# A minibinder against ferric uptake regulation protein

Target, ferric uptake regulation protein: MRLTPQRLEVLRLMSLQDGAISAYDLLDLLREAEPQAKPPTVYRALDFLLEQGFVHKVESTNSYVLCHLFDQPTHTSAMFICDRCGAVKEECAEGVEDIMHTLAAKMGFALRHNVIEAHGLCAACVESGSVSSS

Starting binder: SREEDLKFLRWLLKRGRRMLEALEEADEISDPLREFAMKVEPIVAYFAAQAMESGDEEIRELGEQLMEVARKILEALRSN

Predicted complex (target, then binder):
Amino acid sequence: MRLTPQRLEVLRLMSLQDGAISAYDLLDLLREAEPQAKPPTVYRALDFLLEQGFVHKVESTNSYVLCHLFDQPTHTSAMFICDRCGAVKEECAEGVEDIMHTLAAKMGFALRHNVIEAHGLCAACVESGSVSSS
Amino acid sequence: SREEDLKFLRWLLKRGRRMLEALEEADEISDPLREFAMKVEPIVAYFAAQAMESGDEEIRELGEQLMEVARKILEALRSN
Repeated sequence: MRLTPQRLEVLRLMSLQDGAISAYDLLDLLREAEPQAKPPTVYRALDFLLEQGFVHKVESTNSYVLCHLFDQPTHTSAMFICDRCGAVKEECAEGVEDIMHTLAAKMGFALRHNVIEAHGLCAACVESGSVSSS
Repeated sequence: SREEDLKFLRWLLKRGRRMLEALEEADEISDPLREFAMKVEPIVAYFAAQAMESGDEEIRELGEQLMEVARKILEALRSN
């Protein structure tokens, strides 16, 4: 594992965000200190952080979030995205991974990784918008 | 800025302590946990060393706490 200052700065910038951030927004933040930073700089740092397990990609929104499960090193997280406020909650996907593995095994499918994302409303947004819309 | 540095260091400290707790509570450290802890420790140590060079006392104190966490992670990895 090679820790370059640029990779560590991207990690630091992501730690300051409230939830997921796009590569474009992350580039904008990096450019505040390095005006000449270009998209490959951000993508290389994100690829490294993804490979090492420090960051997860939110595929449905094409954005990135820090791993919050430092004590549970898994290859897959289940991410719950609030459609109202954009909050991302992360859970270990162990149970869901077990189901996917079982299904893949029945088909002889060589499972490499899972993407497990759910969209809905966080508890705060449910309470604030819990008026029955019926 | 100072507020951003404090926010980041506190975030890192919380995550490092969660890692250390998991290592110390394990009867036997699993290979995935060991591998990830080996990646986390040098990050914690890097920012700890940087924070300990700060002129700000609160940042230096967070640096000291982070260095202690990094040391304990290494110790836990070596004992198991």

All structures and binding changes here are computational predictions, not experimental observations.

## Helix 2 beside the target's Q52 and F54

Round 1 tests K39M in the binder's helix 2, where the lysine rests against target M1, Q52 and F54. The predicted outcome is a large loss of binding. No reliable pose emerges, so there are no new contacts to inspect. Methionine is similarly long and flexible, which suggests that lysine's charged, hydrogen-bonding tip matters here.

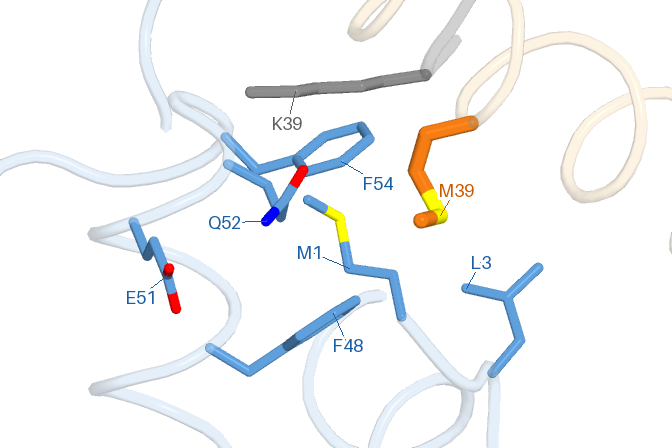
K39M near target M1, Q52 and F54, with the old side chain in gray, the new one in orange and target residues in blue. These views use one predicted model apiece and draw its polar contacts as dashes; some don't hold up in repeat predictions, and the text doesn't count them.

Round 2 combines D5F, F8L and V40H with Y46F. On helix 1, D5 grazes target R12 and F8 lies against target R12 and S15; on helix 2, V40 meets target F54 and F70, and Y46 meets target L8. The variant likely ranks far below the baseline, the best design so far. Its placement is uncertain. A polar histidine may fit poorly between two phenylalanines, but any of the mutations could be responsible.

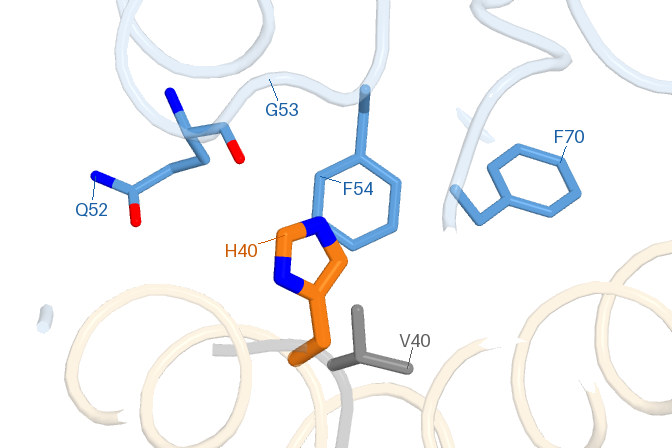
V40H beside target F54 and F70.

## Position 15 and the target's H68–F70 loop

Round 3 tests R15Q on helix 1, where the arginine hydrogen-bonds to target H68 and lies against both it and F70. Taken on its own, the mutation appears binding-neutral in the prediction, and the baseline stays. Q15 keeps only target F70, which binder W11 now also touches. The bond to H68 seems dispensable.

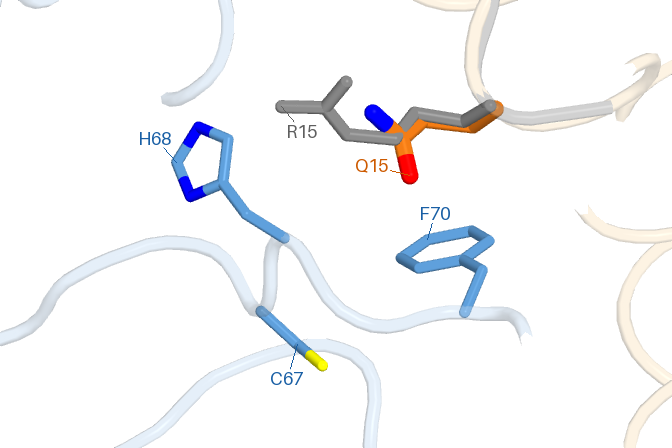
R15Q near target C67, H68 and F70.

Round 4 puts a ring at the same site beside target H68 and F70, with R15Y. In simulations, the variant is predicted to bind about as favorably as the baseline and is not kept. Y15 meets target F54 and F70; binder R18 gains contact with F70 while binder V40 loses it. The ring may simply redistribute the packing.

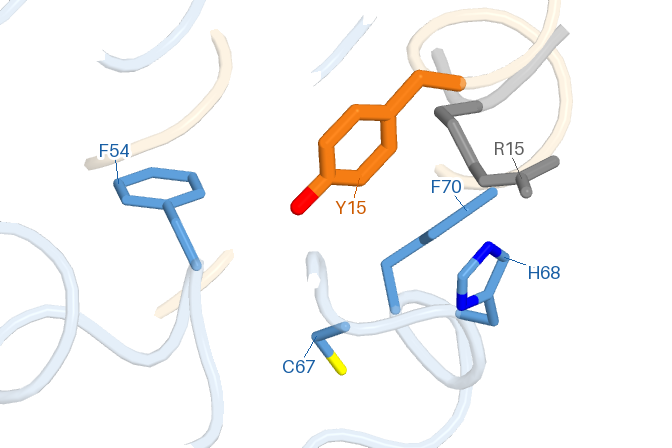
R15Y near target F54, H68 and F70.

## Around the target's L8, R12 and D71

Round 5 tests F47M on helix 2, where the phenylalanine sits against target L8. The binder is predicted to hold on more loosely than the baseline, so F47 stays. M47 still reaches L8 and binder W11 gains target L11, but binder K39 loses target M1 and F54, and binder P42 loses target L3. The rigid ring may help seat the whole helix.

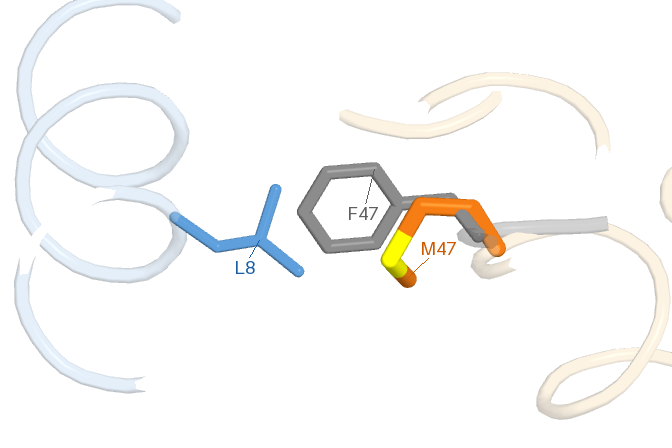
F47M beside target L8.

Round 6 combines F8V, R18S, L33M and F47R. F8 covers target R12 and S15, R18 forms a salt bridge with target D71, L33 touches target P73, and F47 touches target L8. The computed result is a large loss of binding, with no dependable pose. Breaking an ion pair and placing a charge against leucine are both plausible costs.

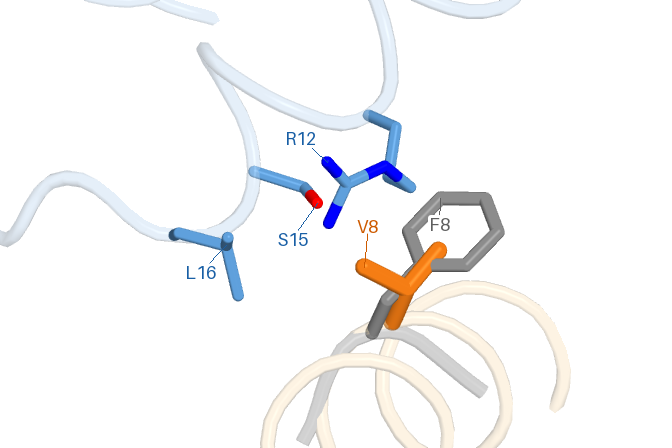
F8V near target R12, S15 and L16.

Round 7 tests R18V, P32W and V40M. R18 pairs with target D71, P32 only brushes target P73, and V40 contacts target F54 and F70. The variant likely ranks below the baseline. W32 reaches target F70, Q72 and H75, but V18 touches D71 without a salt bridge and M40 keeps only F70. The added surface apparently fails to offset those losses.

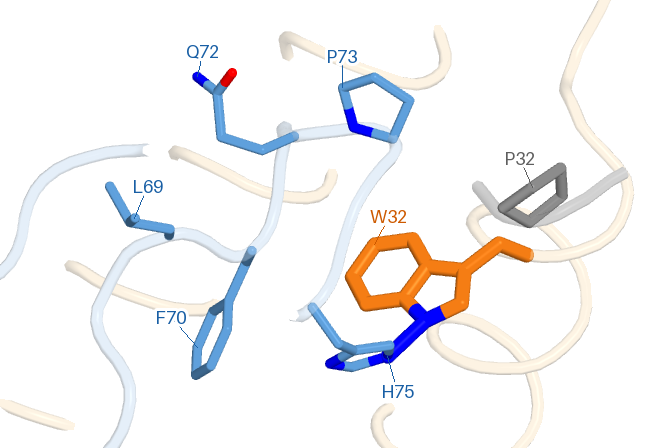
P32W near target F70, Q72, P73 and H75.

Round 8 tests R15T, again replacing the arginine that bonds to target H68 and leans on F70. By itself, the mutation is predicted to be roughly neutral and is not adopted. T15 and binder W11 touch target F70, while binder V40 loses target F54 and F70. Quite different side chains all reach F70 from position 15, which may explain its tolerance.

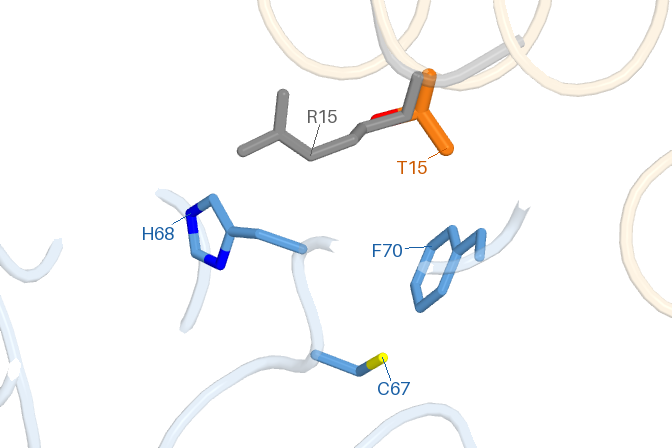
R15T near target C67, H68 and F70.

Round 9 joins K7F and F8Q to R15Y. K7 lies on target L16, hydrogen-bonds to its backbone and pairs with target D18; F8 meets target R12 and S15, and R15 meets target H68 and F70. The variant is predicted to bind far less favorably than the baseline and finds no convincing pose. Since R15Y alone is neutral, suspicion falls on positions 7 and 8; phenylalanine cannot make lysine's polar contacts.

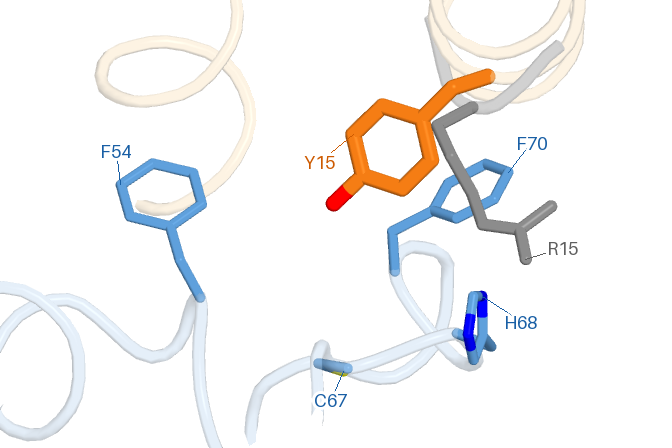
R15Y near target F54, C67, H68 and F70.

Round 10 combines R18Y, P32R, L33V and F47V. R18 pairs with target D71, P32 grazes target P73, L33 rests on that proline, and F47 meets target L8. The modelled grip is much looser than the baseline's. Y18 touches target F70 and D71 without an ion pair, R32 and V33 hardly reach P73, and V47 retains L8. Binder K7 loses its bonds to target L16 and D18, while binder F8 and W11 gain target L11, suggesting that helix 1 has shifted.

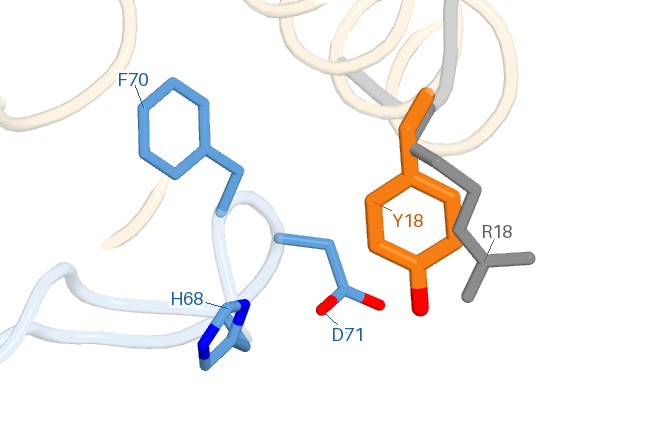
R18Y near target H68, F70 and D71.

## Helix 2 across the target's Q52–F54 and F70–P73 loops

Round 11 tests F36M, E53A and R78A. F36 lies against target G53, F54, F70 and P73, while E53 (helix 2) and R78 (helix 3) make no lasting target contact. The predicted outcome is a gain in binding, and all three mutations enter the baseline. M36 keeps the same partners and the alanines stay clear of the target. Binder R18 and K39 gain hydrogen bonds to the backbones of target H68 and Q52, respectively; binder P32 settles on target P73, and binder A22 leaves target D71. Flexible methionine may allow a closer fit, though the alanines could contribute indirectly.

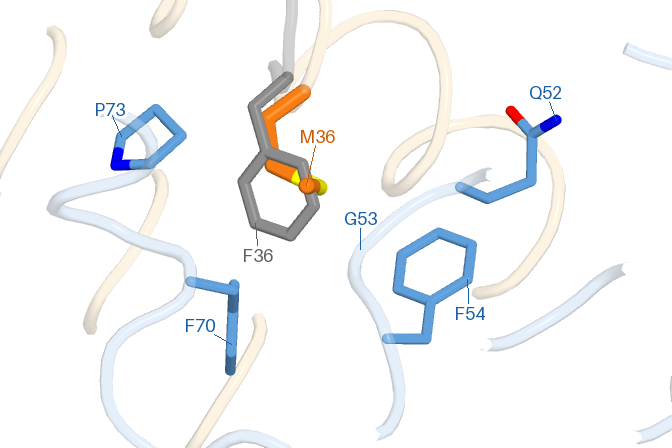
F36M among target G53, F54, F70 and P73.

Round 12 combines F8Y, M36L, I43T and F47Y. F8 touches target R12 and S15; M36 spans target G53, F54, F70 and P73; I43 sits among target L3, L8, L11 and F54; and F47 meets target L8. The variant likely ranks far below the new baseline, and its pose is unresolved. A smaller, polar threonine in that hydrophobic cluster is one possible cause.

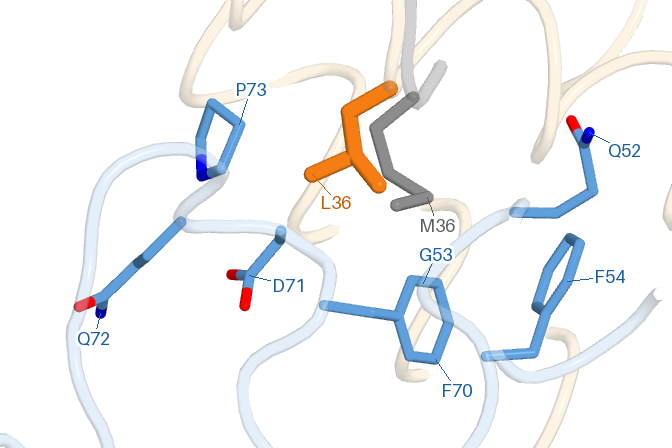
M36L among target G53, F54, F70 and P73.

Round 13 tests K7L, W11G, P32M and K39W. K7 bonds to target L16 and D18, W11 covers target S15 and L66, P32 meets target P73 and T74, and K39 hydrogen-bonds to target Q52 beside M1 and F54. Together, the mutations appear to disfavor predicted binding strongly. No trustworthy complex forms. Both lysines' bonds are forfeited, and glycine may also destabilize helix 1.

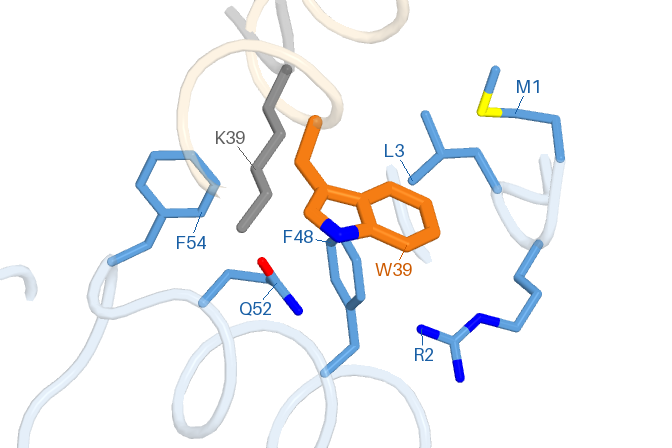
K39W near target M1, Q52 and F54.

Round 14 combines E4S, D5F, F8A and K39V. E4 touches target L16, D5 skims target R12, F8 covers target R12 and S15, and K39 bonds to target Q52. In simulations, the variant's computed binding is far less favorable than the baseline's, with no settled pose. Valine cannot replace the bonds to Q52, although the helix 1 mutations may share the blame.

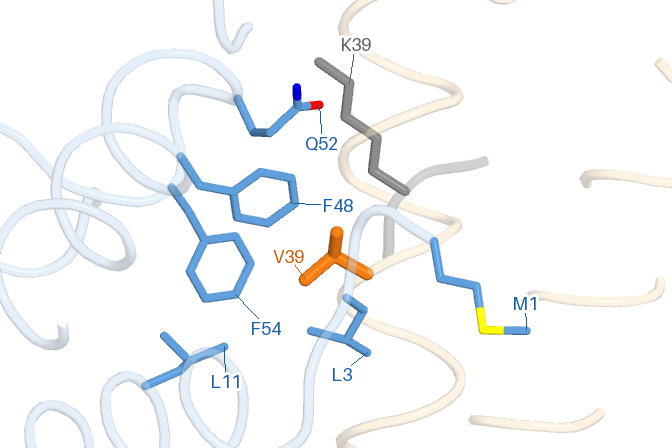
K39V near target M1, Q52 and F54.

Round 15 tests M36R, K39R and I43F. M36 contacts target G53, F54, F70 and P73; K39 bonds to target Q52 beside M1 and F54; and I43 meets target L3, L8, L11 and F54. The binder is expected to hold on much more loosely than the baseline. R36 hydrogen-bonds to the backbones of target Q52, G53 and F70 but loses F54 and P73. R39 merely touches Q52, F43 keeps isoleucine's partners, and binder R18 loses its bond to target H68. The new bonds may not repay burying a charge in a hydrophobic patch.

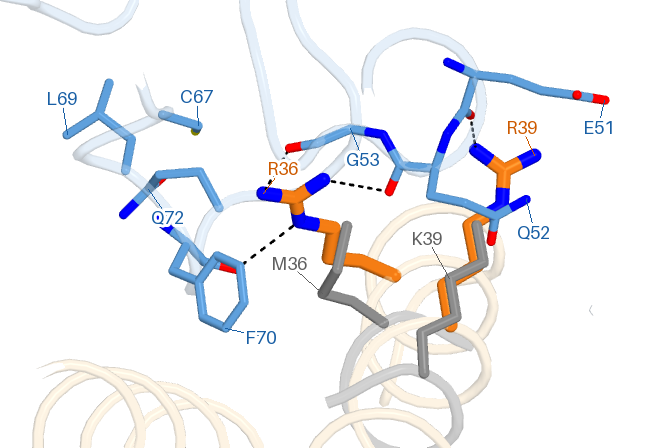
M36R and K39R near target Q52, G53 and F70.

## Helix 1 from the target's L16 to D71

Round 16 combines F8K, R18A and P32N. F8 lies on target R12 and S15, R18 bonds to target D71 and the H68 backbone, and P32 meets target P73 and T74. The predicted outcome is a large loss of binding, without a credible pose. Lysine could be repelled by target R12, and alanine cannot pair with D71.

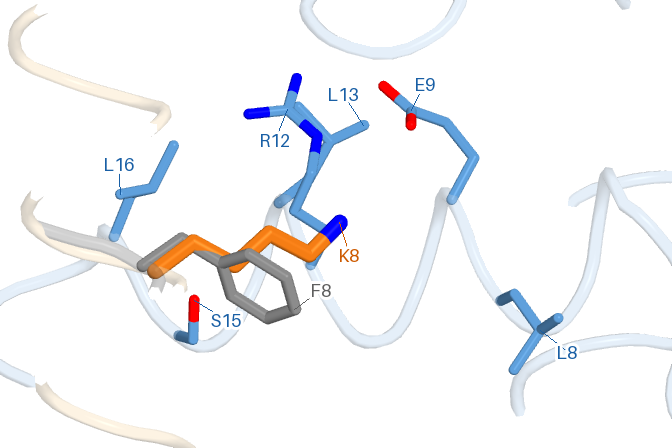
F8K, laid onto the earlier design's pose, near target R12, S15 and L16.

Round 17 tests K7A, R18F and F47Y. K7 bonds to target L16 and D18, R18 bonds to target H68 and D71, and F47 touches target L8. The variant likely ranks far below the baseline. A7 and F18 scarcely reach L16 and D71, respectively, and binder R15 loses its bond to H68. Y47 adds a hydrogen bond to the L8 backbone, probably too little to replace the lost salt bridges.

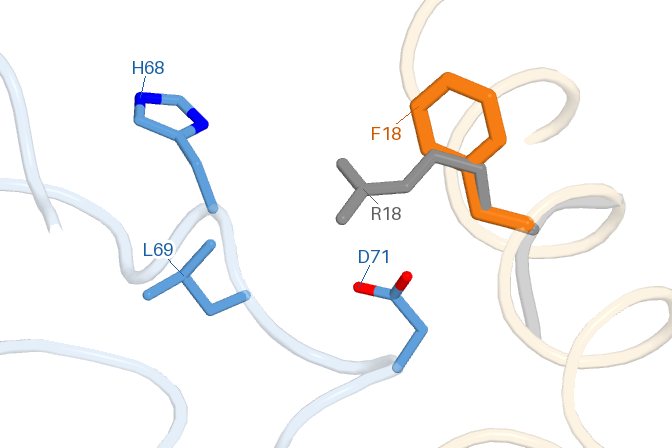
R18F near target H68, L69 and D71.

Round 18 tests W11F, where the tryptophan lies against target S15 and L66. Taken on its own, the mutation appears to favor binding in the model, and it joins the baseline. F11 keeps both partners, binder R18 gains target F70, and binder R15 loses its hydrogen bond to target H68. The smaller ring may fit more easily, but the contacts do not clearly explain the gain.

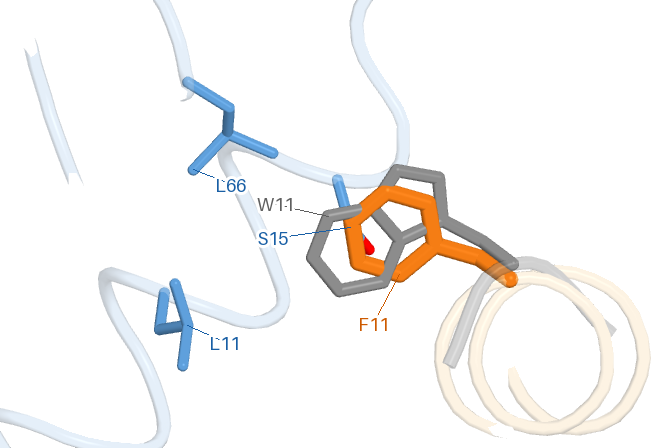
W11F near target L11, S15 and L66.

Round 19 combines E4D, F8T, R15Q and P42E. E4 touches target L16, F8 covers target R12 and S15, R15 now bonds to the target C67 backbone beside F70, and P42 meets target L3. The variant is predicted to bind more favorably than the baseline, and all four mutations are kept. D4 retains L16, T8 touches R12 and hydrogen-bonds to S15, Q15 meets H68 and F70, and E42 reaches M1 as well as L3. Binder F11 gains target H68 and F70 and the salt bridge from binder K7 to target D18 registers again, while binder R18 loses H68 and F70. Threonine's hydroxyl may suit the polar S15, but no single mutation can be credited.

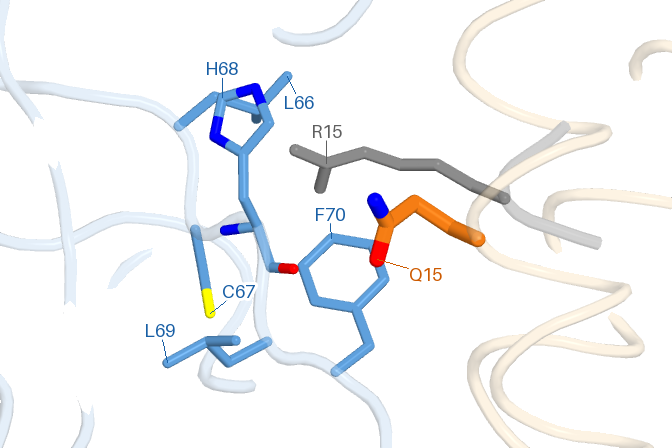
R15Q near target C67, H68 and F70.

## What the target wants from a binder

The best design comes from round 19: SREDDLKTLRFLLKQGRRMLEALEEADEISDPLREMAMKVEEIVAYFAAQAMASGDEEIRELGEQLMEVARKILEALASN

It carries E4D, F8T, W11F, R15Q, F36M, P42E, E53A and R78A, has a confidently modelled interface, and is predicted to bind far better than the starting design.

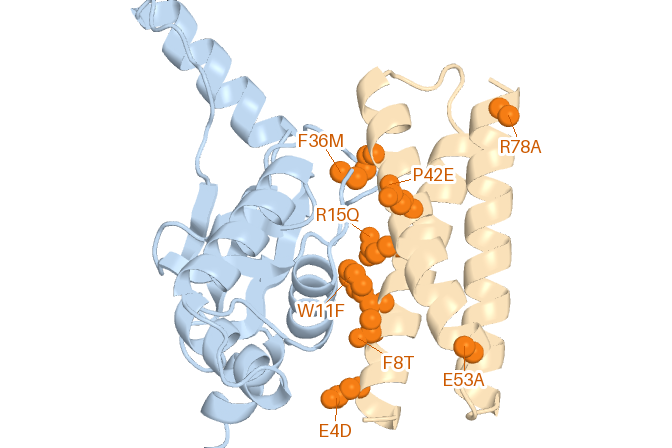
The whole final complex, with the target in pale blue, the binder in pale orange and side chains that differ from the start as orange spheres.

The predictions favor a hydrophobic center. Binder M36 and V40 cover the target's F54–F70 patch, I43 lies against target L3, L11 and F54, and Y46 meets target L8. Phenylalanine does better than tryptophan at binder position 11, by target S15 and L66, and better than methionine at 47, which ends up against target R12.

Around this center, the predictions favor long, positively charged side chains: binder K7 for target L16 and D18, R18 for target D71, and K39 for target Q52. Every variant replacing one of them fares worse, though only K39M is tested alone. Binder position 15 tolerates arginine, glutamine, tyrosine or threonine. At position 8, threonine bonding to target S15 is the only replacement found in an improved design, and all were tried alongside other mutations.

The predictions argue against giving up those charged residues, even for larger rings, and more tentatively against polar or charged side chains at binder positions 36, 40 and 43.